A binder for this LXG domain-containing protein from Aquimarina faced a mixed chemical surface, with charged, polar and nonpolar groups side by side on helices. Covering such a site means displacing water, so the problem was to find side chains whose new contacts would repay that cost.

Target sequence: MDQRQINRLDMYEAVNTYLNANTAVWSGVPILVTLKNELDTLLVSIQTQQKDQEAARIYLGNDKTTQKRFVSEKADILNDSLEAYAAINTLVELEQKAAKTFTDLYSTRNQDFITVISETITLLEQHLENLADYGVTADQITDLKNSMDQFLTLNGQPRQYRIAEKQATIQMADLFEQVTALLANRIDKVMKRFKNANTNFYNGYISARAIVGI

Starting minibinder, 63 residues: NEELIAAIADFQNQIKSAEKELEEVSKSEDSSEKFEAIWMLKFQIRIANSLVNALQERLRRQQ

Predicted structure:
């Protein structure tokens, strides 16, 4: 949403909140009940699209980076033990595979990161009995696997959120036009019946309609 | 304008309740459900504050 849409949404939601707080005043007018239900439906749709966009942009992006750090930290500790085991037992190929630092893991592209961590887990499980002497436990490997499963879940979501964001942007513009028309061309006109019949209610409605976001 | 003052007070109480709930939710474990709850509560507080400000300005002009 752009700033113009944010400001309009604030006004739309304030109008709706004001009407909800004053249901006894207007709910006896059948056309207003109909129009209010239309307003509710449109605003729920806008709110859902806005919430999905914000969630995709803020939460999952930050969580993926944080989760990659956690996986890298856990793998680095276990790789040190695996490397020591390989070095002491002259397992040259295993030692080379285990010689990965936190920075090596964390700075890897996400797709390559998945491959490297999956290989690390496989190697840890294959050598678990021997790694017990090096301080590696099954619980530590399970903890790494669970952290990697969390990362895999987050890594798949950016594509889904890009698709959902594009769809929400198209729908959002149309929904805003419908709410603007509903207020300006229909609800505002019916509300004029209260101008003299319930002036305090009417003035509160006009005050809500006049809200300017910025 | 006792009706307008009462409406303002009602929305102010809704803000206080939502702010208290926001503080409690913020203490919980990070999750997508926590993010959604925080987003909803912040949105509700912003809307109610805008409405309170608009109604308070109306009240001042009537005095």
């Amino acid at each position: 949403m752009d700033q113009r849409q944010i400001n309009r949404l604030d006004m739309y939601e304030a109008v709706n909140t004001y009407l909800n707080a004053n249901t006894a005043v207007w709910s006896g007018v059948p056309i207003l009940v109909t129009l209010k239900n239309e307003l509710d439906t449109l605003l729920v749709s806008i709110q859902t699209q806005q919430k999905d966009q914000e969630a995709a942009r803020i939460y999952l992006g930050n969580d993926k980076t944080t989760q990659k750090r956690f996986v890298s930290e856990k793998a680095d500790i276990l790789n040190d033990s695996l490397e020591a085991y390989a070095a002491i037992n002259t397992l040259v190929e295993l030692e080379q595979k285990a010689a990965k630092t936190f920075t090596d893991l964390y700075s890897t592209r996400n797709q390559d990161f998945i491959t490297v961590i999956s290989e690390t887990i496989t190697l840890l499980e294959q050598h678990l009995e021997n790694l017990a002497d090096y301080g590696v436990t099954a619980d530590q490997i399970t903890d790494l696997k669970n952290s990697m499963d969390q990362f895999l879940t987050l890594n798949g979501q950016p594509r889904q959120y890009r698709i959902a964001e594009k769809q929400a942007t198209i729908q959002m513009a149309d929904l805003f036009e419908q709410v603007t028309a509903l207020l300006a061309n229909r609800i505002d006109k019916v509300m004029k019946r209260f101008k003299n019949a319930n002036t305090n209610f009417y003035n509160g409605y006009i005050s809500a309609r006049a809200i300017v976001g910025i | 304008n006792e009706e307008l003052i009462a409406a303002i007070a009602d929305f102010q109480n809704q803000i206080k309740s939502a702010e208290k709930e926001l503080e409690e939710v913020s203490k919980s474990e990070d999750s997508s459900e926590k993010f959604e709850a925080i987003w909803m509560l912040k949105f509700q507080i912003r809307i109610a504050n805008s409405l309170v400000n608009a109604l308070q300005e109306r009240l001042r002009r009537q005095q």

All structures and binding effects described here were predicted by a model, and experiments might show something different. Each variant was made from the best design so far, the incumbent, and compared with it. Residues belong to the binder unless identified as the target's.

## Variant 1: W39T

W39T replaced a bulky tryptophan in helix 2 with threonine. The starting design had no reliable pose, so no contacts could be assigned to W39. With this mutation, predicted binding went down. The variant could not be placed reliably either, leaving the loss unexplained, and W39 stayed.

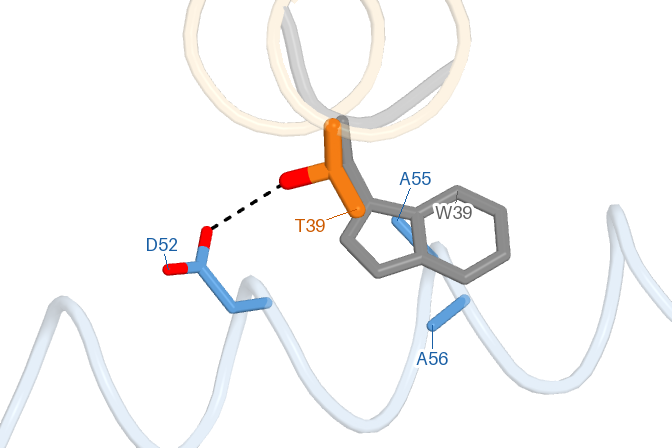
W39T near target D52, A55 and A56, with the old binder overlaid on the new pose, the old side chain gray, the new one orange and target residues blue. Dashes in these pictures mark polar contacts in a single prediction; the description keeps to bonds found in a majority of the models.

## Variant 2: S50L

S50L exchanged a small polar residue in helix 2, also without assignable contacts, for leucine. Given this mutation, the model expected improved binding. A defined pose emerged, with L50 against target D10 and I211. Leucine probably offered the target's isoleucine a nonpolar partner that serine could not. This variant became the incumbent.

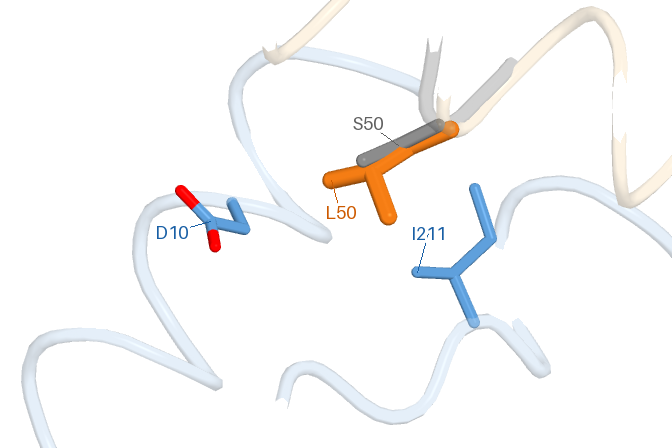
S50L beside target D10 and I211.

## Variant 3: R58V

R58V removed a helix 2 arginine that lay against target N203 and hydrogen-bonded to target S207. It yielded a binder predicted to grip more firmly than the incumbent, and was kept. Valine still touched target N203, while R46 met target D10, L55 met target Y18, and A54 made a backbone hydrogen bond with target S207. The shorter side chain may have let the helix settle more snugly.

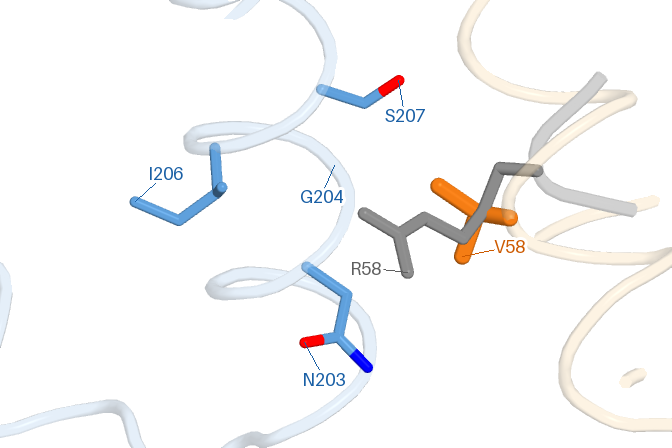
R58V among target N203, G204, I206 and S207.

## Variant 4: F11E+E36I

In helix 1, F11 rested on target T17; in helix 2, E36 formed a salt bridge with target K51. The predicted effect of F11E+E36I was much weaker binding. No dependable pose remained. Charging a nonpolar contact and removing an ion pair could each have contributed.

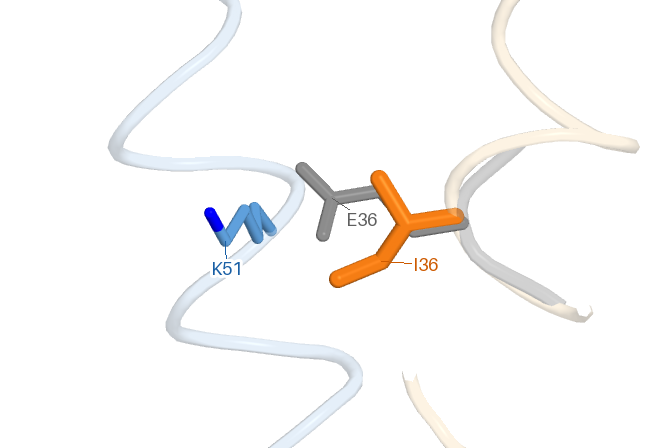
E36I near target K51, with the variant overlaid on the earlier pose.

## Variant 5: I47Y

I47Y put tyrosine in place of a helix 2 isoleucine nestled against target D10, E13 and A14. The variant lost a great deal of predicted affinity. Its placement became uncertain, suggesting that the long aromatic side chain did not fit where compact isoleucine had.

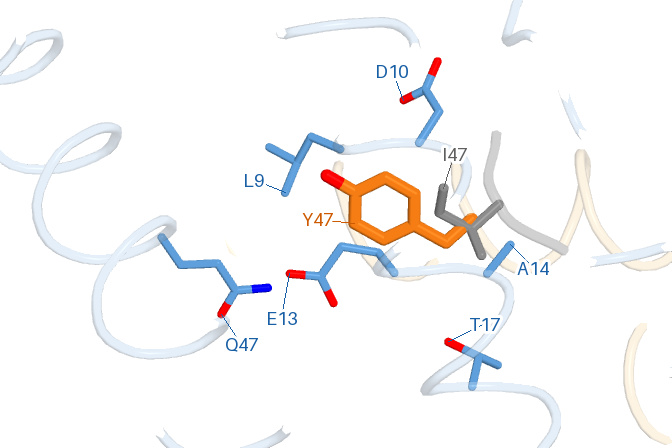
I47Y with target L9, D10, E13, A14, T17 and Q47.

## Variant 6: L4K+L50D

L4K+L50D put charges in place of two leucines, L4 in helix 1 against target N200 and L50 against target D10 and I211. Computed binding went down sharply, and the model could not settle on a pose. Aspartate would plausibly repel target D10 and suit target I211 poorly, although L4K may have shared the blame.

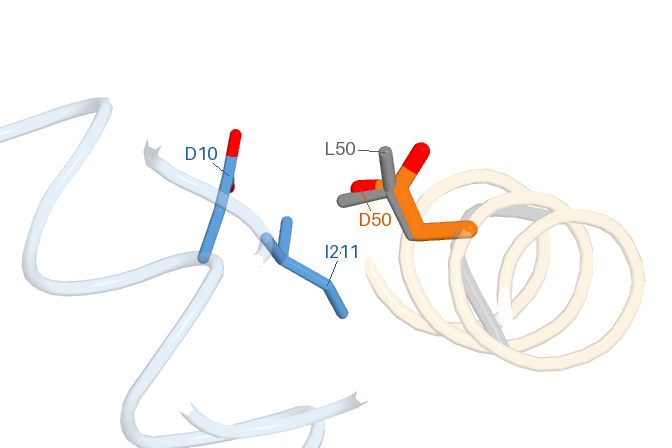
L50D near target D10 and I211, with the variant overlaid on the earlier pose.

## Variant 7: F11Y+V58I

F11Y+V58I added a hydroxyl to the ring touching target T17 and a carbon to the valine touching target N203. Given these additions, the model expected greatly diminished binding. Y11 only grazed target T17, Y18 and A21. I58 contacted target N203 and S207, but A54 lost its hydrogen bond to target S207, and L55 left target Y18. Either enlargement might have disturbed how the helices sat.

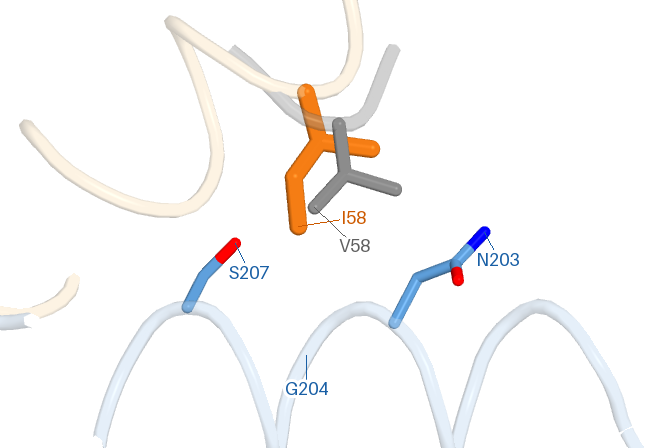
V58I beside target N203, G204 and S207.

## Variant 8: L50E+Q62M

L50E+Q62M altered the leucine against target D10 and I211, along with a helix 2 glutamine hydrogen-bonded to target N200. It yielded a binder with a far looser predicted grip than the incumbent. The pose changed, and neither new residue held a consistent contact. Both variants with an acid at position 50 had thus fared badly, consistent with a nonpolar preference, though neither isolated that mutation.

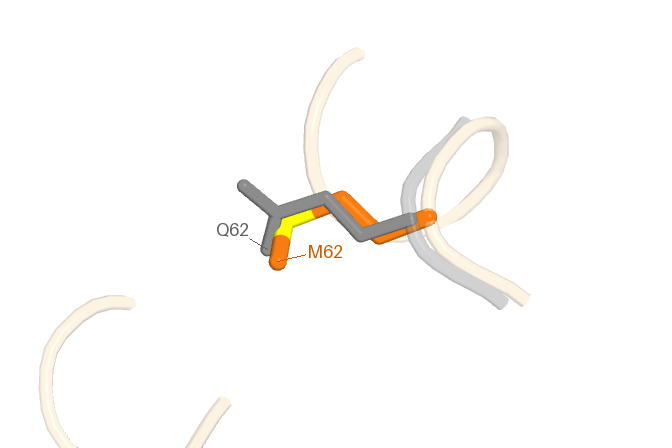
Q62M, with the old binder overlaid on the new pose and no target residue near enough to draw.

## Variant 9: R46W+Q62M

R46W replaced a helix 2 arginine salt-bridged to target D10, while Q62M again removed the glutamine bonded to target N200. The expected effect was that binding became far weaker. No trustworthy pose was found. Losing a positive charge beside an acidic patch was a plausible cause, but so was Q62M, which had not been tried alone.

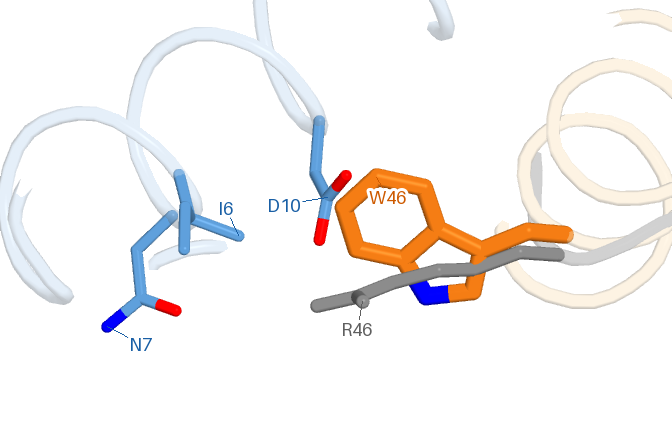
R46W near target I6, N7 and D10, with the variant overlaid on the earlier pose.

## Variant 10: A7L+E36Y

A7L+E36Y enlarged a helix 1 alanine that had no lasting contact and replaced the glutamate paired with target K51. The variant gained predicted affinity and became the incumbent. L7 reached target Y18, while Y36 lay against target K51 without the salt bridge. Added nonpolar contact at either position may have outweighed the lost ion pair.

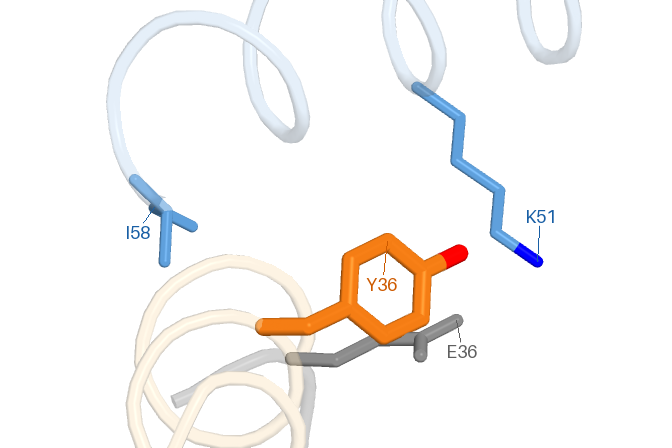
E36Y with target K51 and I58.

## Variant 11: S32R+F43N

S32R+F43N changed two helix 2 residues, a serine with no regular partner and a phenylalanine resting on target E13. Modelled binding went up, and both mutations were carried forward. N43 hydrogen-bonded to target E13, plausibly suiting a carboxylate better than a nonpolar ring had. R32 only brushed target A55 and Y59, but S31 gained a backbone hydrogen bond with target Y59, and Y36 a hydrogen bond with target D52. Either mutation could have helped.

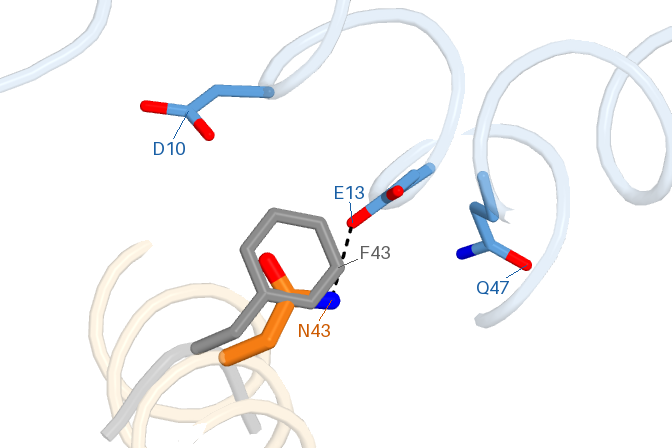
F43N among target D10, E13 and Q47.

## Variant 12: Y36D+M40D

Y36D+M40D placed acids on successive turns of helix 2. Both old residues touched target K51, and Y36 also touched target A55 and hydrogen-bonded to target D52. Given this pair, the model expected improved binding, making it the incumbent.

D36 stayed against target K51, and D40 formed a salt bridge with it. F35 also reached that lysine, and R32 gained a salt bridge with target D52 and closer contact with target A55, although L4 slipped from target N200. Better charge matching across this patch probably explained the gain.

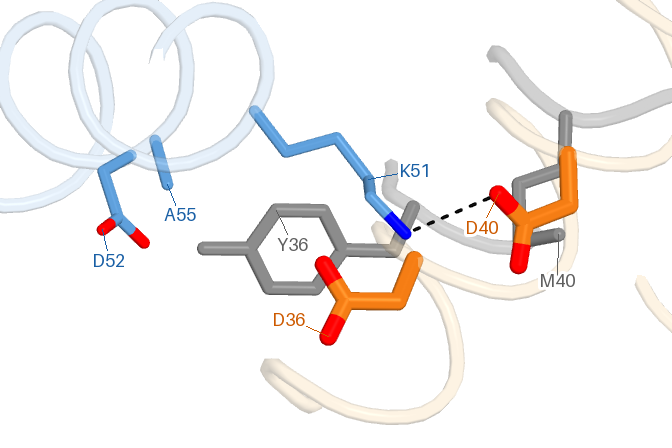
Y36D+M40D beside target K51, D52 and A55.

## Variant 13: S31L+D40V

S31L+D40V put nonpolar residues in place of the loop serine bonded to target Y59 and the aspartate paired with target K51. The resulting binder was predicted to hold less firmly than the incumbent. Neither new residue engaged the target consistently, and R32 lost its links to target D52, A55 and Y59. The polar contacts here seemed to support one another.

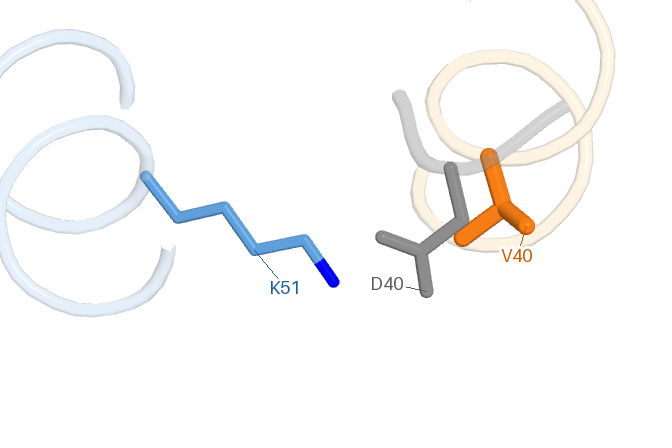
D40V near target K51.

## Variant 14: W39N+A54L

W39 lay across target Q47, Q50 and K51, while A54, further along helix 2, sat against target S207 and I211. The predicted effect of W39N+A54L was weaker binding. L54 touched target S207, A208 and I211 but lacked alanine's backbone hydrogen bond. N39 found no steady partner, and R32 and F35 lost contacts, though L4 regained target N200. The result echoed W39T in suggesting a need for the broad ring, but crowding at position 54 may also have mattered.

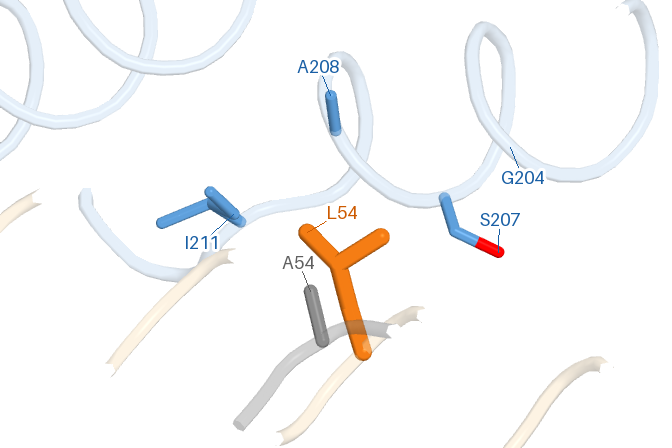
A54L among target G204, S207, A208 and I211.

## Variant 15: L51R

L51R introduced a charge where a helix 2 leucine covered target A14, T17 and Y18. Predicted binding went down steeply. R51 kept contact with target T17 and formed a salt bridge with target E13, but the pose shifted. Although L7 and W39 gained contacts, F11 left target T17 and A21, and R32 lost its bridge to target D52. The new ion pair apparently could not repay the disrupted nonpolar packing.

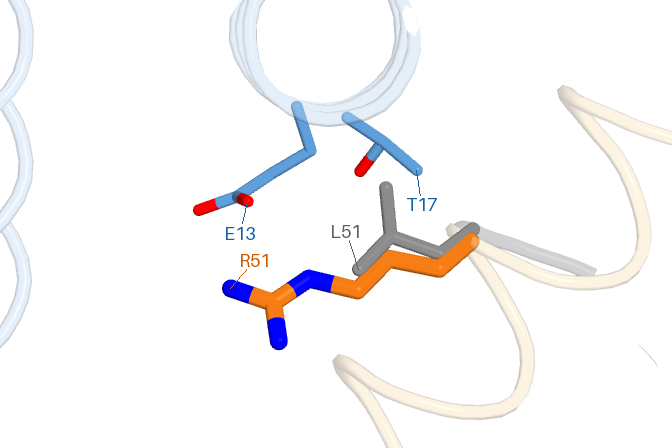
L51R near target E13 and T17, with the old binder overlaid on the new pose.

## Variant 16: F11K

F11K swapped the ring lying on target T17 and A21 for lysine. Given this mutation, the model expected diminished binding. K11 merely skimmed those residues, and L51 lost target A14, while L55 picked up target G204. Together with the paired glutamate and tyrosine mutations, this suggested that the patch preferred a wholly nonpolar side chain.

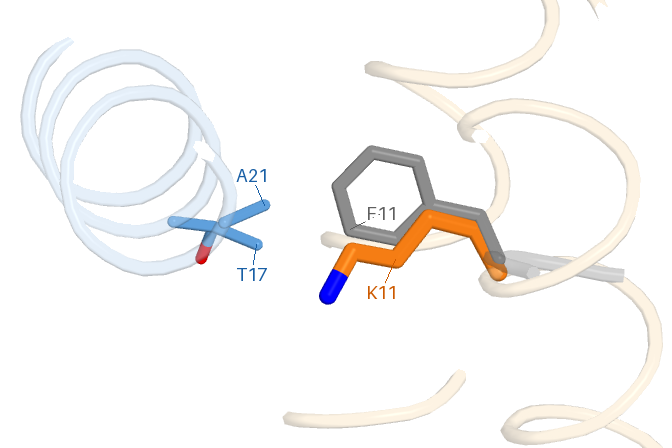
F11K beside target T17 and A21.

## Variant 17: L4M+D36H

L4M+D36H changed a leucine in glancing contact with target N200 and the aspartate against target K51. The variant lost predicted affinity. M4 remained marginal, and H36 made only faint contact with target K51, D52 and A55. R32 lost its bridge to target D52, and F35 left target K51. Histidine may have unsettled this charged cluster, though its effect was not isolated.

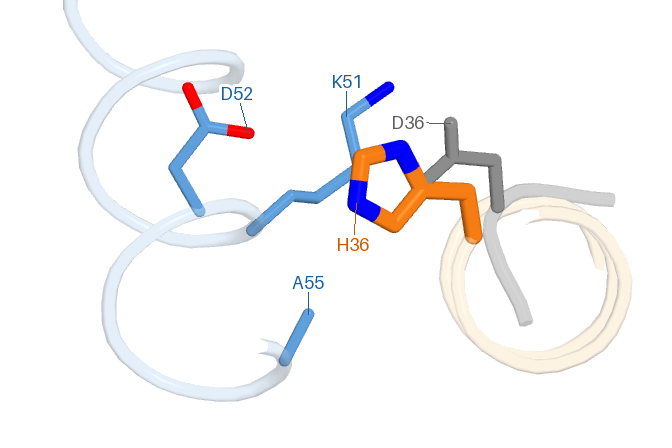
D36H with target K51, D52 and A55.

## Variant 18: F35L+I47V

F35L+I47V trimmed two helix 2 residues, F35 against target K51, E54, A55 and I58, and I47 against target D10, E13, A14 and T17. It yielded a binder predicted to grip about as firmly as the incumbent, which was retained. L35 kept target A55 and I58, and V47 lost only target D10. Preserving the nonpolar contacts was apparently enough.

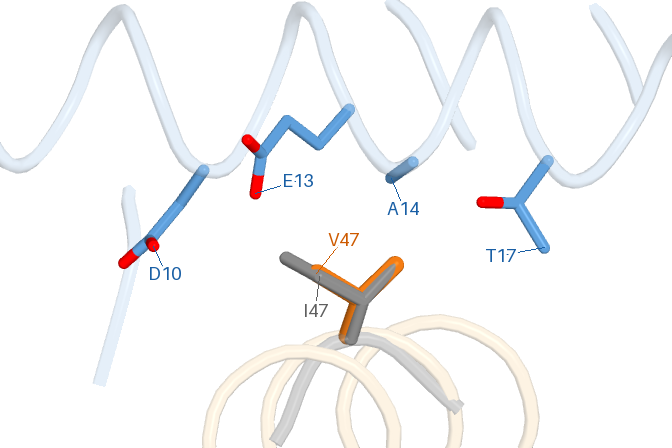
I47V among target D10, E13, A14 and T17.

## What the predictions favored

The best design was variant 12, with far stronger predicted binding than the start. It carried A7L+S32R+E36D+M40D+F43N+S50L+R58V.

Final sequence: NEELIALIADFQNQIKSAEKELEEVSKSEDSREKFDAIWDLKNQIRIANLLVNALQEVLRRQQ

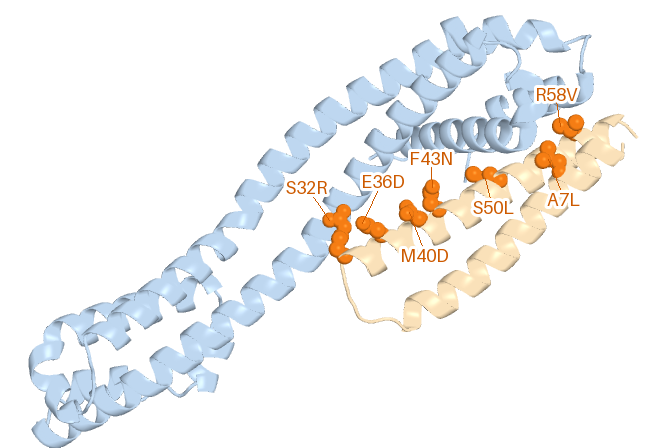
The final complex, with the target pale blue, the binder pale orange and side chains that differ from the start shown as orange spheres.

The predictions favored a nonpolar core, with binder L7, F11, I47, L51 and L55 over target A14, T17, Y18 and A21, and binder L50 against target I211. Compact A54 and V58 suited the approach to target S207 and N203. Broad W39 suited target Q47, Q50 and K51, while positions 35 and 47 tolerated somewhat smaller nonpolar residues.

Around that core, the favored design matched charges: R32 with target D52, D40 (beside D36) with target K51, and R46 with target D10 and E13. Hydrogen bonds joined S31, N43 and Q62 to target Y59, E13 and N200, respectively. Many of these preferences rested on paired mutations or on contacts alone. On that evidence, the predictions favored avoiding charge at positions 11, 50 and 51, extra bulk at 47, 54 and 58, and small polar residues at 39.